Side-chain replacements in a minibinder against a DUF86 domain-containing protein

The target was a DUF86 domain-containing protein from Muribaculum.

Target sequence: MREAIRDRERLLHIDEAIERLLDGSKSRIDEIREGSLEYYGIVKLLEIIGEAVYKLTSDFRDSHAETPWRQIERMRHVLVHGYYTVRYDFIKEVIETDIPILKSQIQKYLSEFD

Starting binder sequence: MSLEELDKYIEREVDKIVKEEGKKHKKLQKKYGPEKVTGPGLIVKVLEKAEELLKEVLKELKKEQ

This is the structural model for those sequences.
Amino acid sequence: MREAIRDRERLLHIDEAIERLLDGSKSRIDEIREGSLEYYGIVKLLEIIGEAVYKLTSDFRDSHAETPWRQIERMRHVLVHGYYTVRYDFIKEVIETDIPILKSQIQKYLSEFD
Amino acid sequence: MSLEELDKYIEREVDKIVKEEGKKHKKLQKKYGPEKVTGPGLIVKVLEKAEELLKEVLKELKKEQ
């Protein structure tokens, strides 16, 4: 079904963005300064992840509820609007804690399409 | 109050929210785990608290008219 193909493509986009994020930051996360090009690159990758999450079908998200899709989608909204409430410590925690969990979940979901 | 003074006040109050919610987040995350108490959840919660602050500030400014 075309909706299933679309969900698989969104999951592939999420996986690619996660890989870029981890590759670009994991050994240097403590060296990245707010306002740097690296910082904005990190934020942009998180926005890409949230947008792909938003574009997943509700059927898919409802059948995979262990992933906090709504929180990830709402986080994108905060990041896109540039609200002064976003601190680098929060972004660092997302990268160090939440992103590895999401990667494992996304890999599991992609295997369901194989 | 000038716009600059208002901006400084809001930033200081947001810093308080960030600190308080960060502490609560760490406690809850240790208790329930990172799968249930997430960084994206913290980011959203802090925004919700900041929006409540802004609403209260606007209400107080209207009273001073």

All structures and binding effects reported here were predicted by computation, and none was measured.

1. The first candidate carried E11R/G39A. In the binder, E11 on helix 1 had no steady target contact, while G39 on helix 2 formed a backbone hydrogen bond to target D98. For predicted binding, the pair was beneficial and became the baseline. R11 reached target Y84, and A39 kept the hydrogen bond while meeting target E93 and V94. Its methyl group may have filled a small gap and steadied the helix, but neither replacement was tested alone.

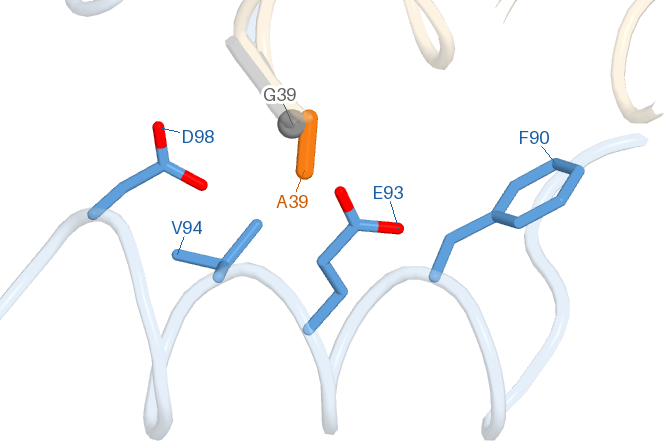
G39A near target F90, E93, V94 and D98, with the old side chain gray, the new one orange and target residues blue. The close-ups each come from a single predicted structure, whose polar contacts are dashed; a bond that most other predictions lack is treated as absent in the text.

2. G22A added a methyl group on helix 1, where glycine had made no lasting target contact. In this variant, the modelled interaction was weakened, and the baseline stood. A22 only grazed target F90, and the contacts did not explain the loss.

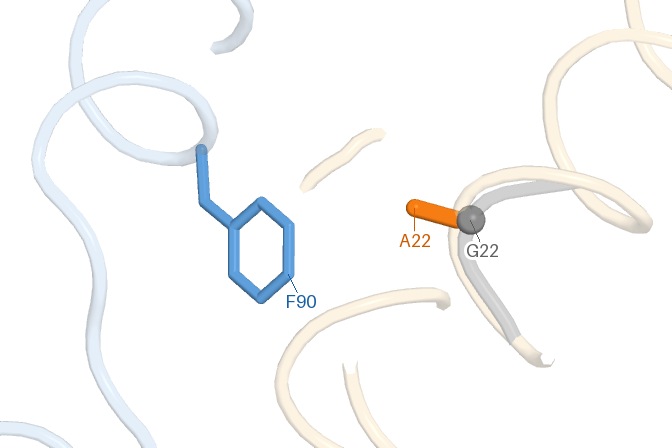
G22A beside target F90.

3. A39V enlarged the alanine that lay against target E93 and V94 and bonded through its backbone to D98. The target was predicted to associate far less readily with this variant than with the baseline. No reliable bound arrangement emerged. The branched valine was probably hard to accommodate where the binder's backbone approached the target so closely.

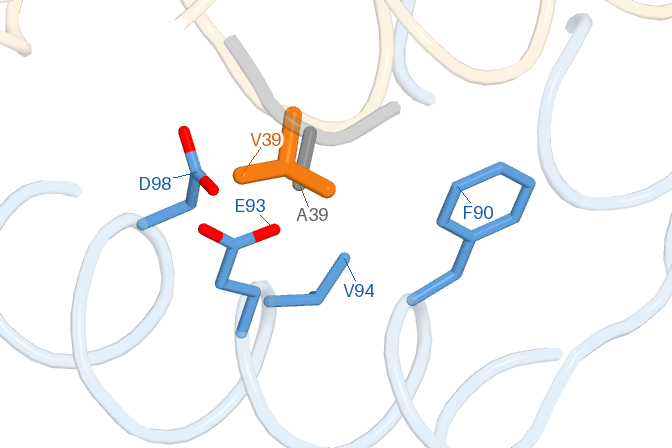
A39V among target F90, E93, V94 and D98.

4. T38F/I43L changed a loop threonine that hydrogen-bonded to target Q71 and a helix 2 isoleucine that touched target M75, V78 and F90. With these replacements, predicted binding went down, and neither was kept. F38 spread over target P68, I72, D98 and I101 and bonded to Q71 through its backbone. L43 exchanged target M75 for T85, while binder V18 lost target R87 and F90. The new contacts may have come at the price of a shifted fit.

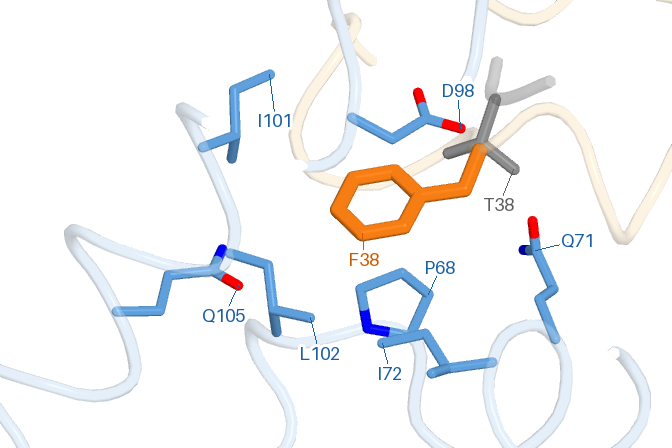
T38F with target P68, Q71, I72, D98 and I101.

5. L47W replaced a helix 2 leucine that rested on target V78. Once it was introduced, the design was predicted to be a much tighter binder, and it became the baseline. W47 covered target H77, V78 and G82. Binder A50 and L54 now met target Y84, and E51 hydrogen-bonded to it, although R11 lost that residue. The broad indole ring probably suited the open surface beside the target's glycine and helped seat the rest of helix 2.

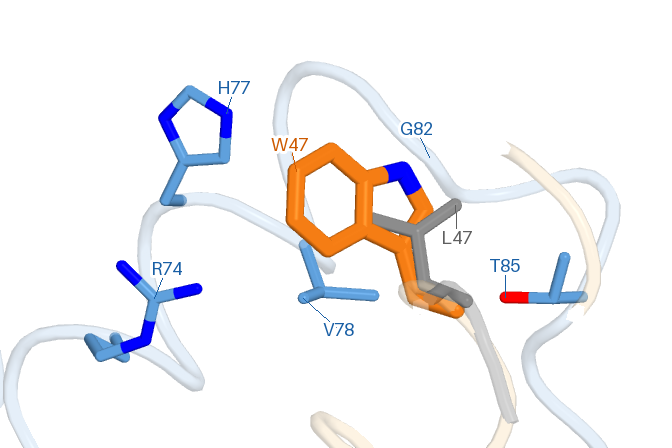
L47W with target H77, V78 and G82.

6. W47D put a short, acidic side chain in place of the ring spanning target H77, V78 and G82. For predicted binding, it was harmful, so the tryptophan stayed. D47 retained target V78 and hydrogen-bonded to T85. Target Y84 passed from binder A50, E51 and L54 to D7, I10 and R11 on helix 1. The new polar contacts apparently could not repay the loss of the ring's buried surface.

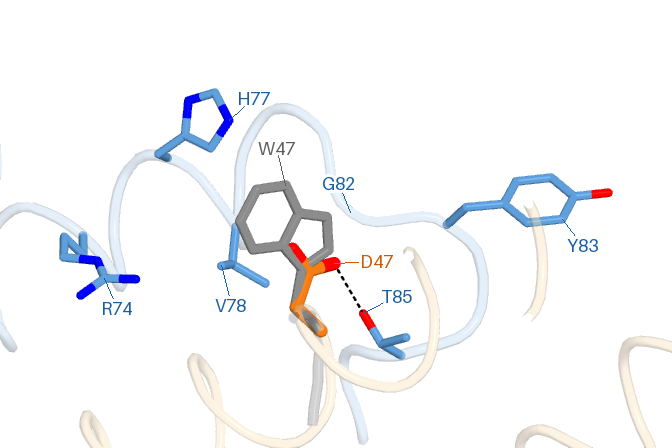
W47D with target H77, V78, G82 and T85.

7. W47D/L54F combined the same replacement with a change to the helix 2 leucine touching target Y84. The computed interaction was weakened relative to the baseline, which remained in place. D47 again bonded to target T85, and F54 held on to Y84, but binder A50 and E51 lost it. An aromatic ring at position 54 evidently did not make up for removing the one at 47.

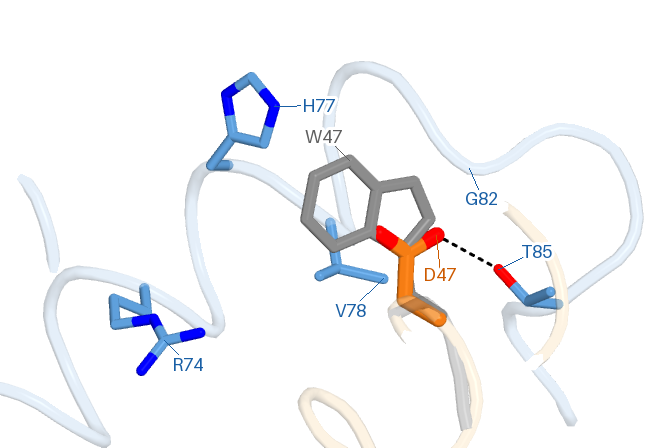
W47D from the W47D/L54F candidate, with target H77, V78, G82 and T85.

8. L42N/I43K altered neighbours on helix 2 that both touched target F90, with I43 also reaching M75 and V78. This variant was expected to associate with the target far less readily than the baseline did, and was dropped. Its position on the target could not be established. Burying an amide and a charged amine against this nonpolar patch would probably be costly, though their separate effects were unresolved.

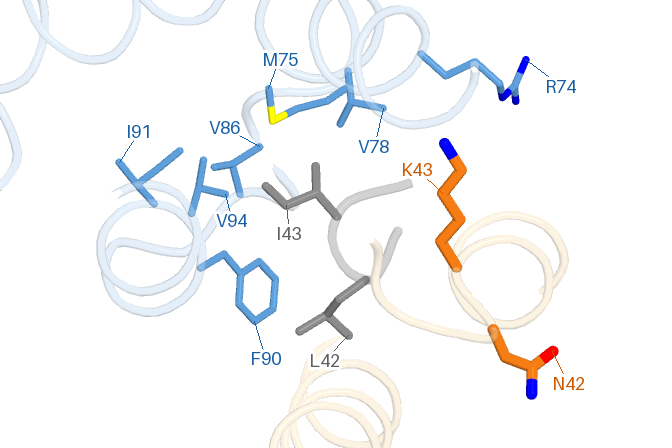
L42N/I43K laid onto the baseline's pose, near target M75, V78, F90 and V94.

9. A39D/V44A changed the alanine beside target E93, V94 and D98, along with a helix 2 valine lying against target R74. Predicted binding fell sharply, and the baseline was retained. The modelling gave no trustworthy complex. D39 would have brought a negative charge close to the target's acidic E93 and D98, while A44 would have offered less surface to R74. Either could have contributed.

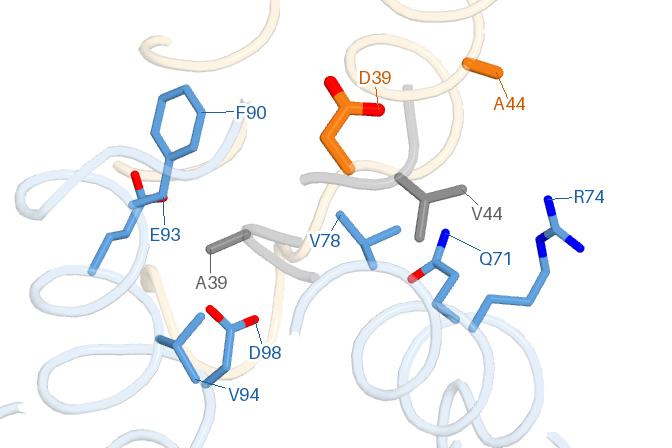
A39D/V44A laid onto the baseline's pose, near target R74, E93, V94 and D98.

10. V18E placed an acid on helix 1, where valine touched target R87 and F90. It made the design a weaker binder in the prediction and was not adopted. E18 touched the same residues without forming a salt bridge, and binder D15 lost its own bridge to R87. Binder V46 also lost target F90. The carboxylate may have disturbed the existing charge pair while suiting the aromatic ring poorly.

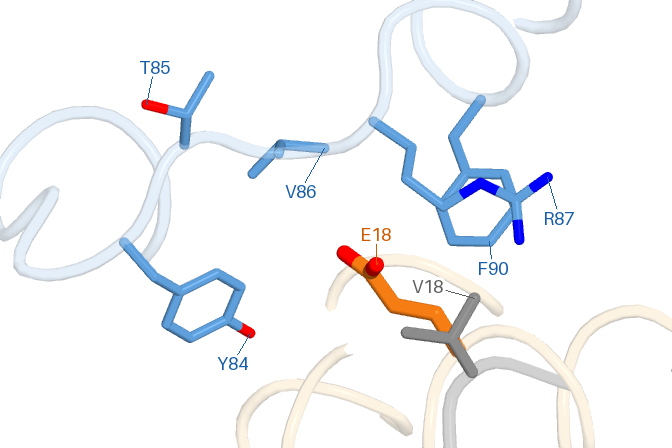
V18E with target R87 and F90.

11. D15E/A39Y lengthened the helix 1 aspartate that paired with target R87 and enlarged the alanine next to target E93, V94 and D98. For predicted binding, the combination was very harmful and was discarded. No dependable binding geometry was found. Tyrosine may have crowded the close approach at position 39, and glutamate may have misplaced the charge, but the effects could not be separated.

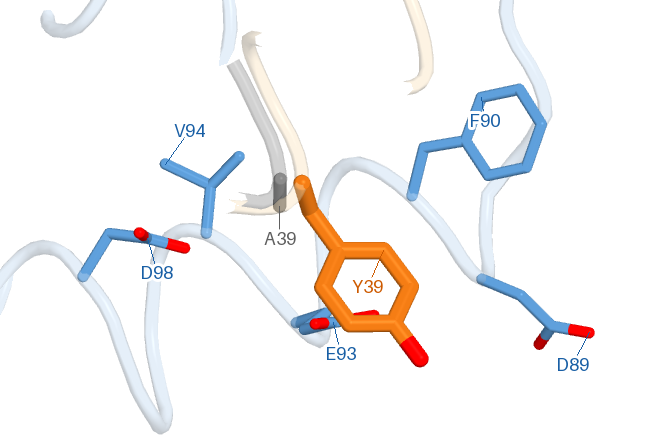
A39Y laid onto the baseline's pose, near target F90, E93, V94 and D98.

12. E48M/A50V changed two helix 2 residues, a glutamate salt-bridged to target R74 and an alanine against target Y84. The modelled interaction was weakened, leaving the baseline unchanged. M48 only brushed R74, V50 made marginal contact with target Y84 and T85, and binder E51 lost its hydrogen bond to Y84. The missing charge pair and a poorer fit around the tyrosine were both plausible causes.

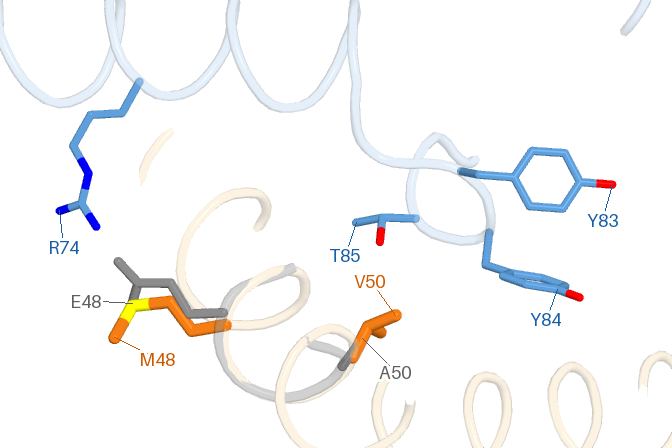
E48M/A50V with target R74, Y84 and T85.

13. V44N substituted an amide for the valine against target R74. The target was predicted to associate less readily with this variant, so valine was kept. N44 still touched R74 and hydrogen-bonded to the target backbone at Q71 and M75. However, binder W47 lost target H77, and A50 and E51 lost target Y84. The new bonds may have held helix 2 in a less favorable position.

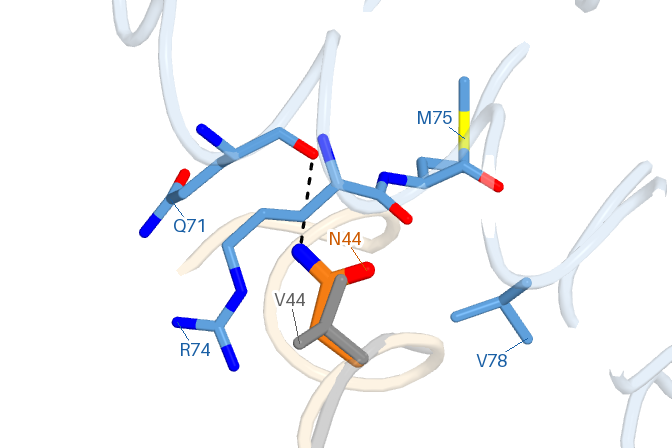
V44N with target Q71, R74 and M75.

14. A39Y/W47H replaced both the alanine near target E93, V94 and D98 and the tryptophan over target H77, V78 and G82. Predicted binding went down, and the baseline stood. Y39 preserved the backbone bond to D98, but binder H25 and Q29 lost their hydrogen bonds to E93. H47 bonded to target T85 and no longer reached H77. Tyrosine could therefore be accommodated, though probably by displacing its neighbours, and the smaller ring at 47 may have added to the loss.

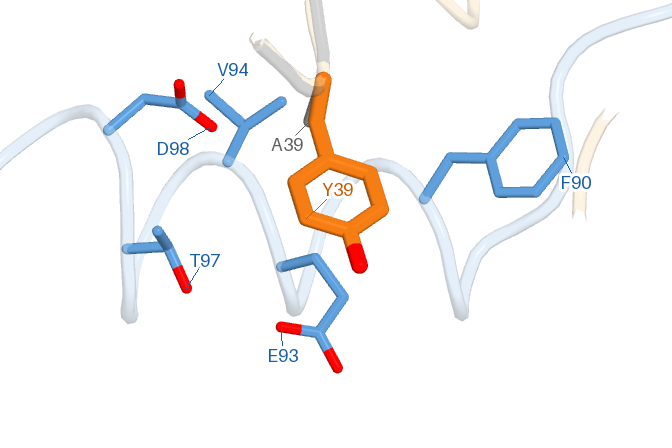
A39Y with target F90, E93, V94, T97 and D98.

15. V44P introduced proline into helix 2 at the valine touching target R74. Once it was in place, the design was predicted to be a far weaker binder and was set aside. No convincing complex was obtained. Proline lacks the backbone NH needed for helical hydrogen bonding, so it probably distorted the binder's main contact helix.

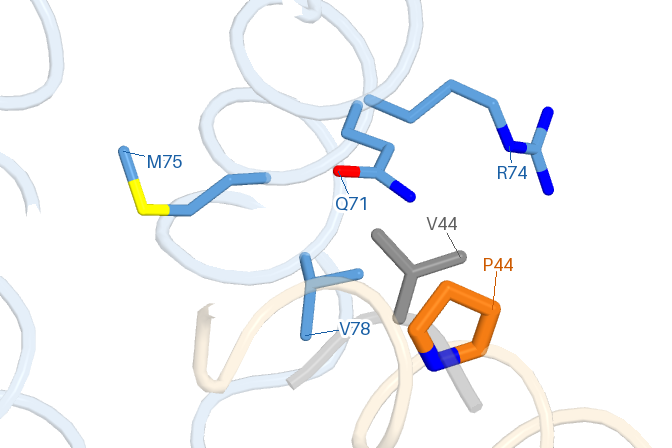
V44P laid onto the baseline's pose, near target Q71, R74, M75 and V78.

16. I43F put an aromatic ring in place of the isoleucine touching target M75, V78 and F90. For computed binding, it was harmful, and isoleucine remained. F43 kept those partners and also reached target L79, V86, I91 and V94. Yet binder W47 lost target G82, and A50 and E51 lost target Y84, which met helix 1 instead. Filling this pocket further apparently disturbed the fit farther along helix 2.

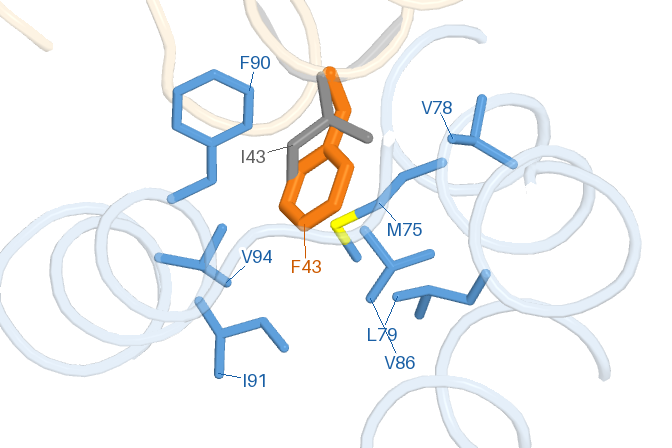
I43F among target M75, V78, L79, V86, F90, I91 and V94.

17. D15N/T38V changed the aspartate paired with target R87 and the loop threonine hydrogen-bonded to target Q71. The predicted interaction was greatly weakened, and neither replacement was carried forward. The binder could not be placed with confidence. Both side chains kept roughly their shape while losing a charge or a hydroxyl group, suggesting that at least one of these polar contacts mattered.

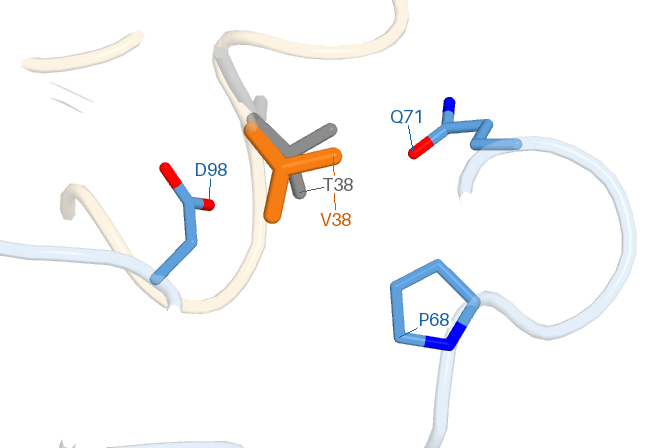
T38V laid onto the baseline's pose, near target P68, Q71 and D98.

18. L54I exchanged the leucine against target Y84 for its isomer. This variant was expected to associate with the target about as readily as the baseline, which was retained. I54 still touched Y84, suggesting that this peripheral contact tolerated either branching pattern.

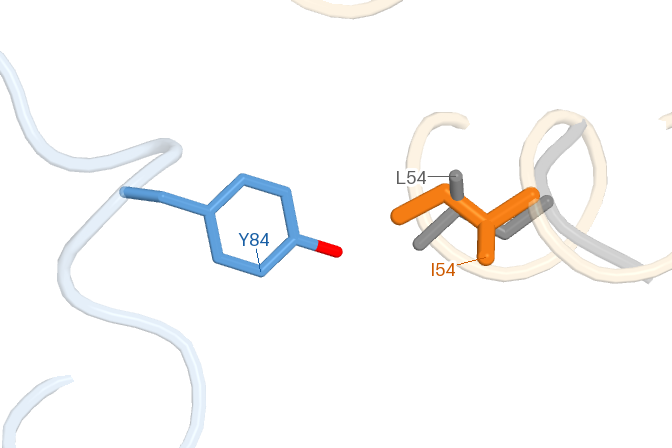
L54I beside target Y84.

19. P40N/L42R replaced two residues near the start of helix 2, a proline nestled among target Q71, M75, V94 and D98 and a leucine against target F90. Predicted binding dropped steeply, and the baseline stood. N40 hydrogen-bonded to the backbone of Q71 and, through its own backbone, to D98, but lost V94. R42 kept F90 and formed a salt bridge with target E93. These polar gains probably did not offset the loss of proline's rigid, nonpolar ring or leucine's hydrophobic fit.

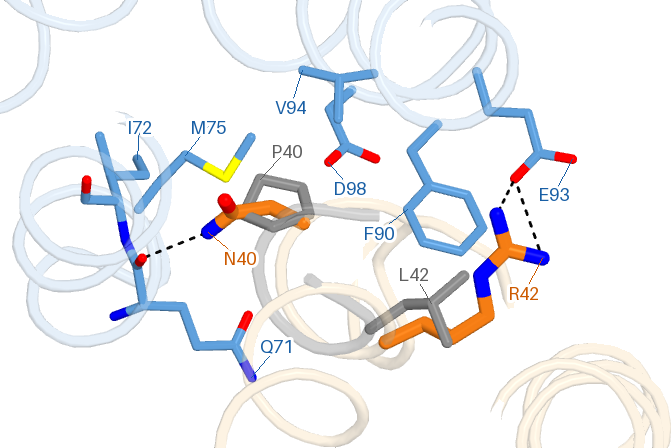
P40N/L42R with target Q71, M75, F90, E93, V94 and D98.

The best design overall was candidate 5, carrying E11R/G39A/L47W. It had a confidently modelled interface and was predicted to bind far better than the starting design.

Final binder sequence: MSLEELDKYIRREVDKIVKEEGKKHKKLQKKYGPEKVTAPGLIVKVWEKAEELLKEVLKELKKEQ

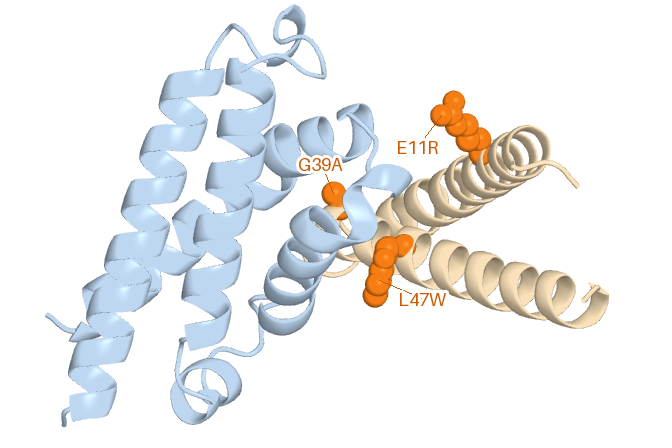
The final complex, with the target pale blue, the binder pale orange and side chains that differ from the start shown as orange spheres.

The predictions favored a nonpolar face on binder helix 2. P40, L42, I43, V44 and V46 covered the target surface formed by R74, M75, V78, F90 and V94, with V18 contributing from helix 1. Position 39 was best served by a small side chain, with its backbone bonded to target D98. Position 47 favored a large aromatic ring over target H77, V78 and G82, and tryptophan there gave the only gain traceable to a single replacement. Binder A50, E51 and L54 then engaged target Y84, with leucine or isoleucine serving about equally at 54. R11 had no steady target contact in the final design.

Around this core, the favored design kept salt bridges from binder D15 to target R87 and from binder E48 to target R74. It also kept hydrogen bonds from binder T38 to target Q71 and from binder H25 and Q29 to target E93. These partners were changed only in paired replacements, if at all, so their individual worth remained uncertain.

The predictions argued against side chains larger than alanine at binder position 39, phenylalanine at 43, proline at 44, and polar or charged residues on the nonpolar face. They favored added contacts only where the existing fit was largely preserved.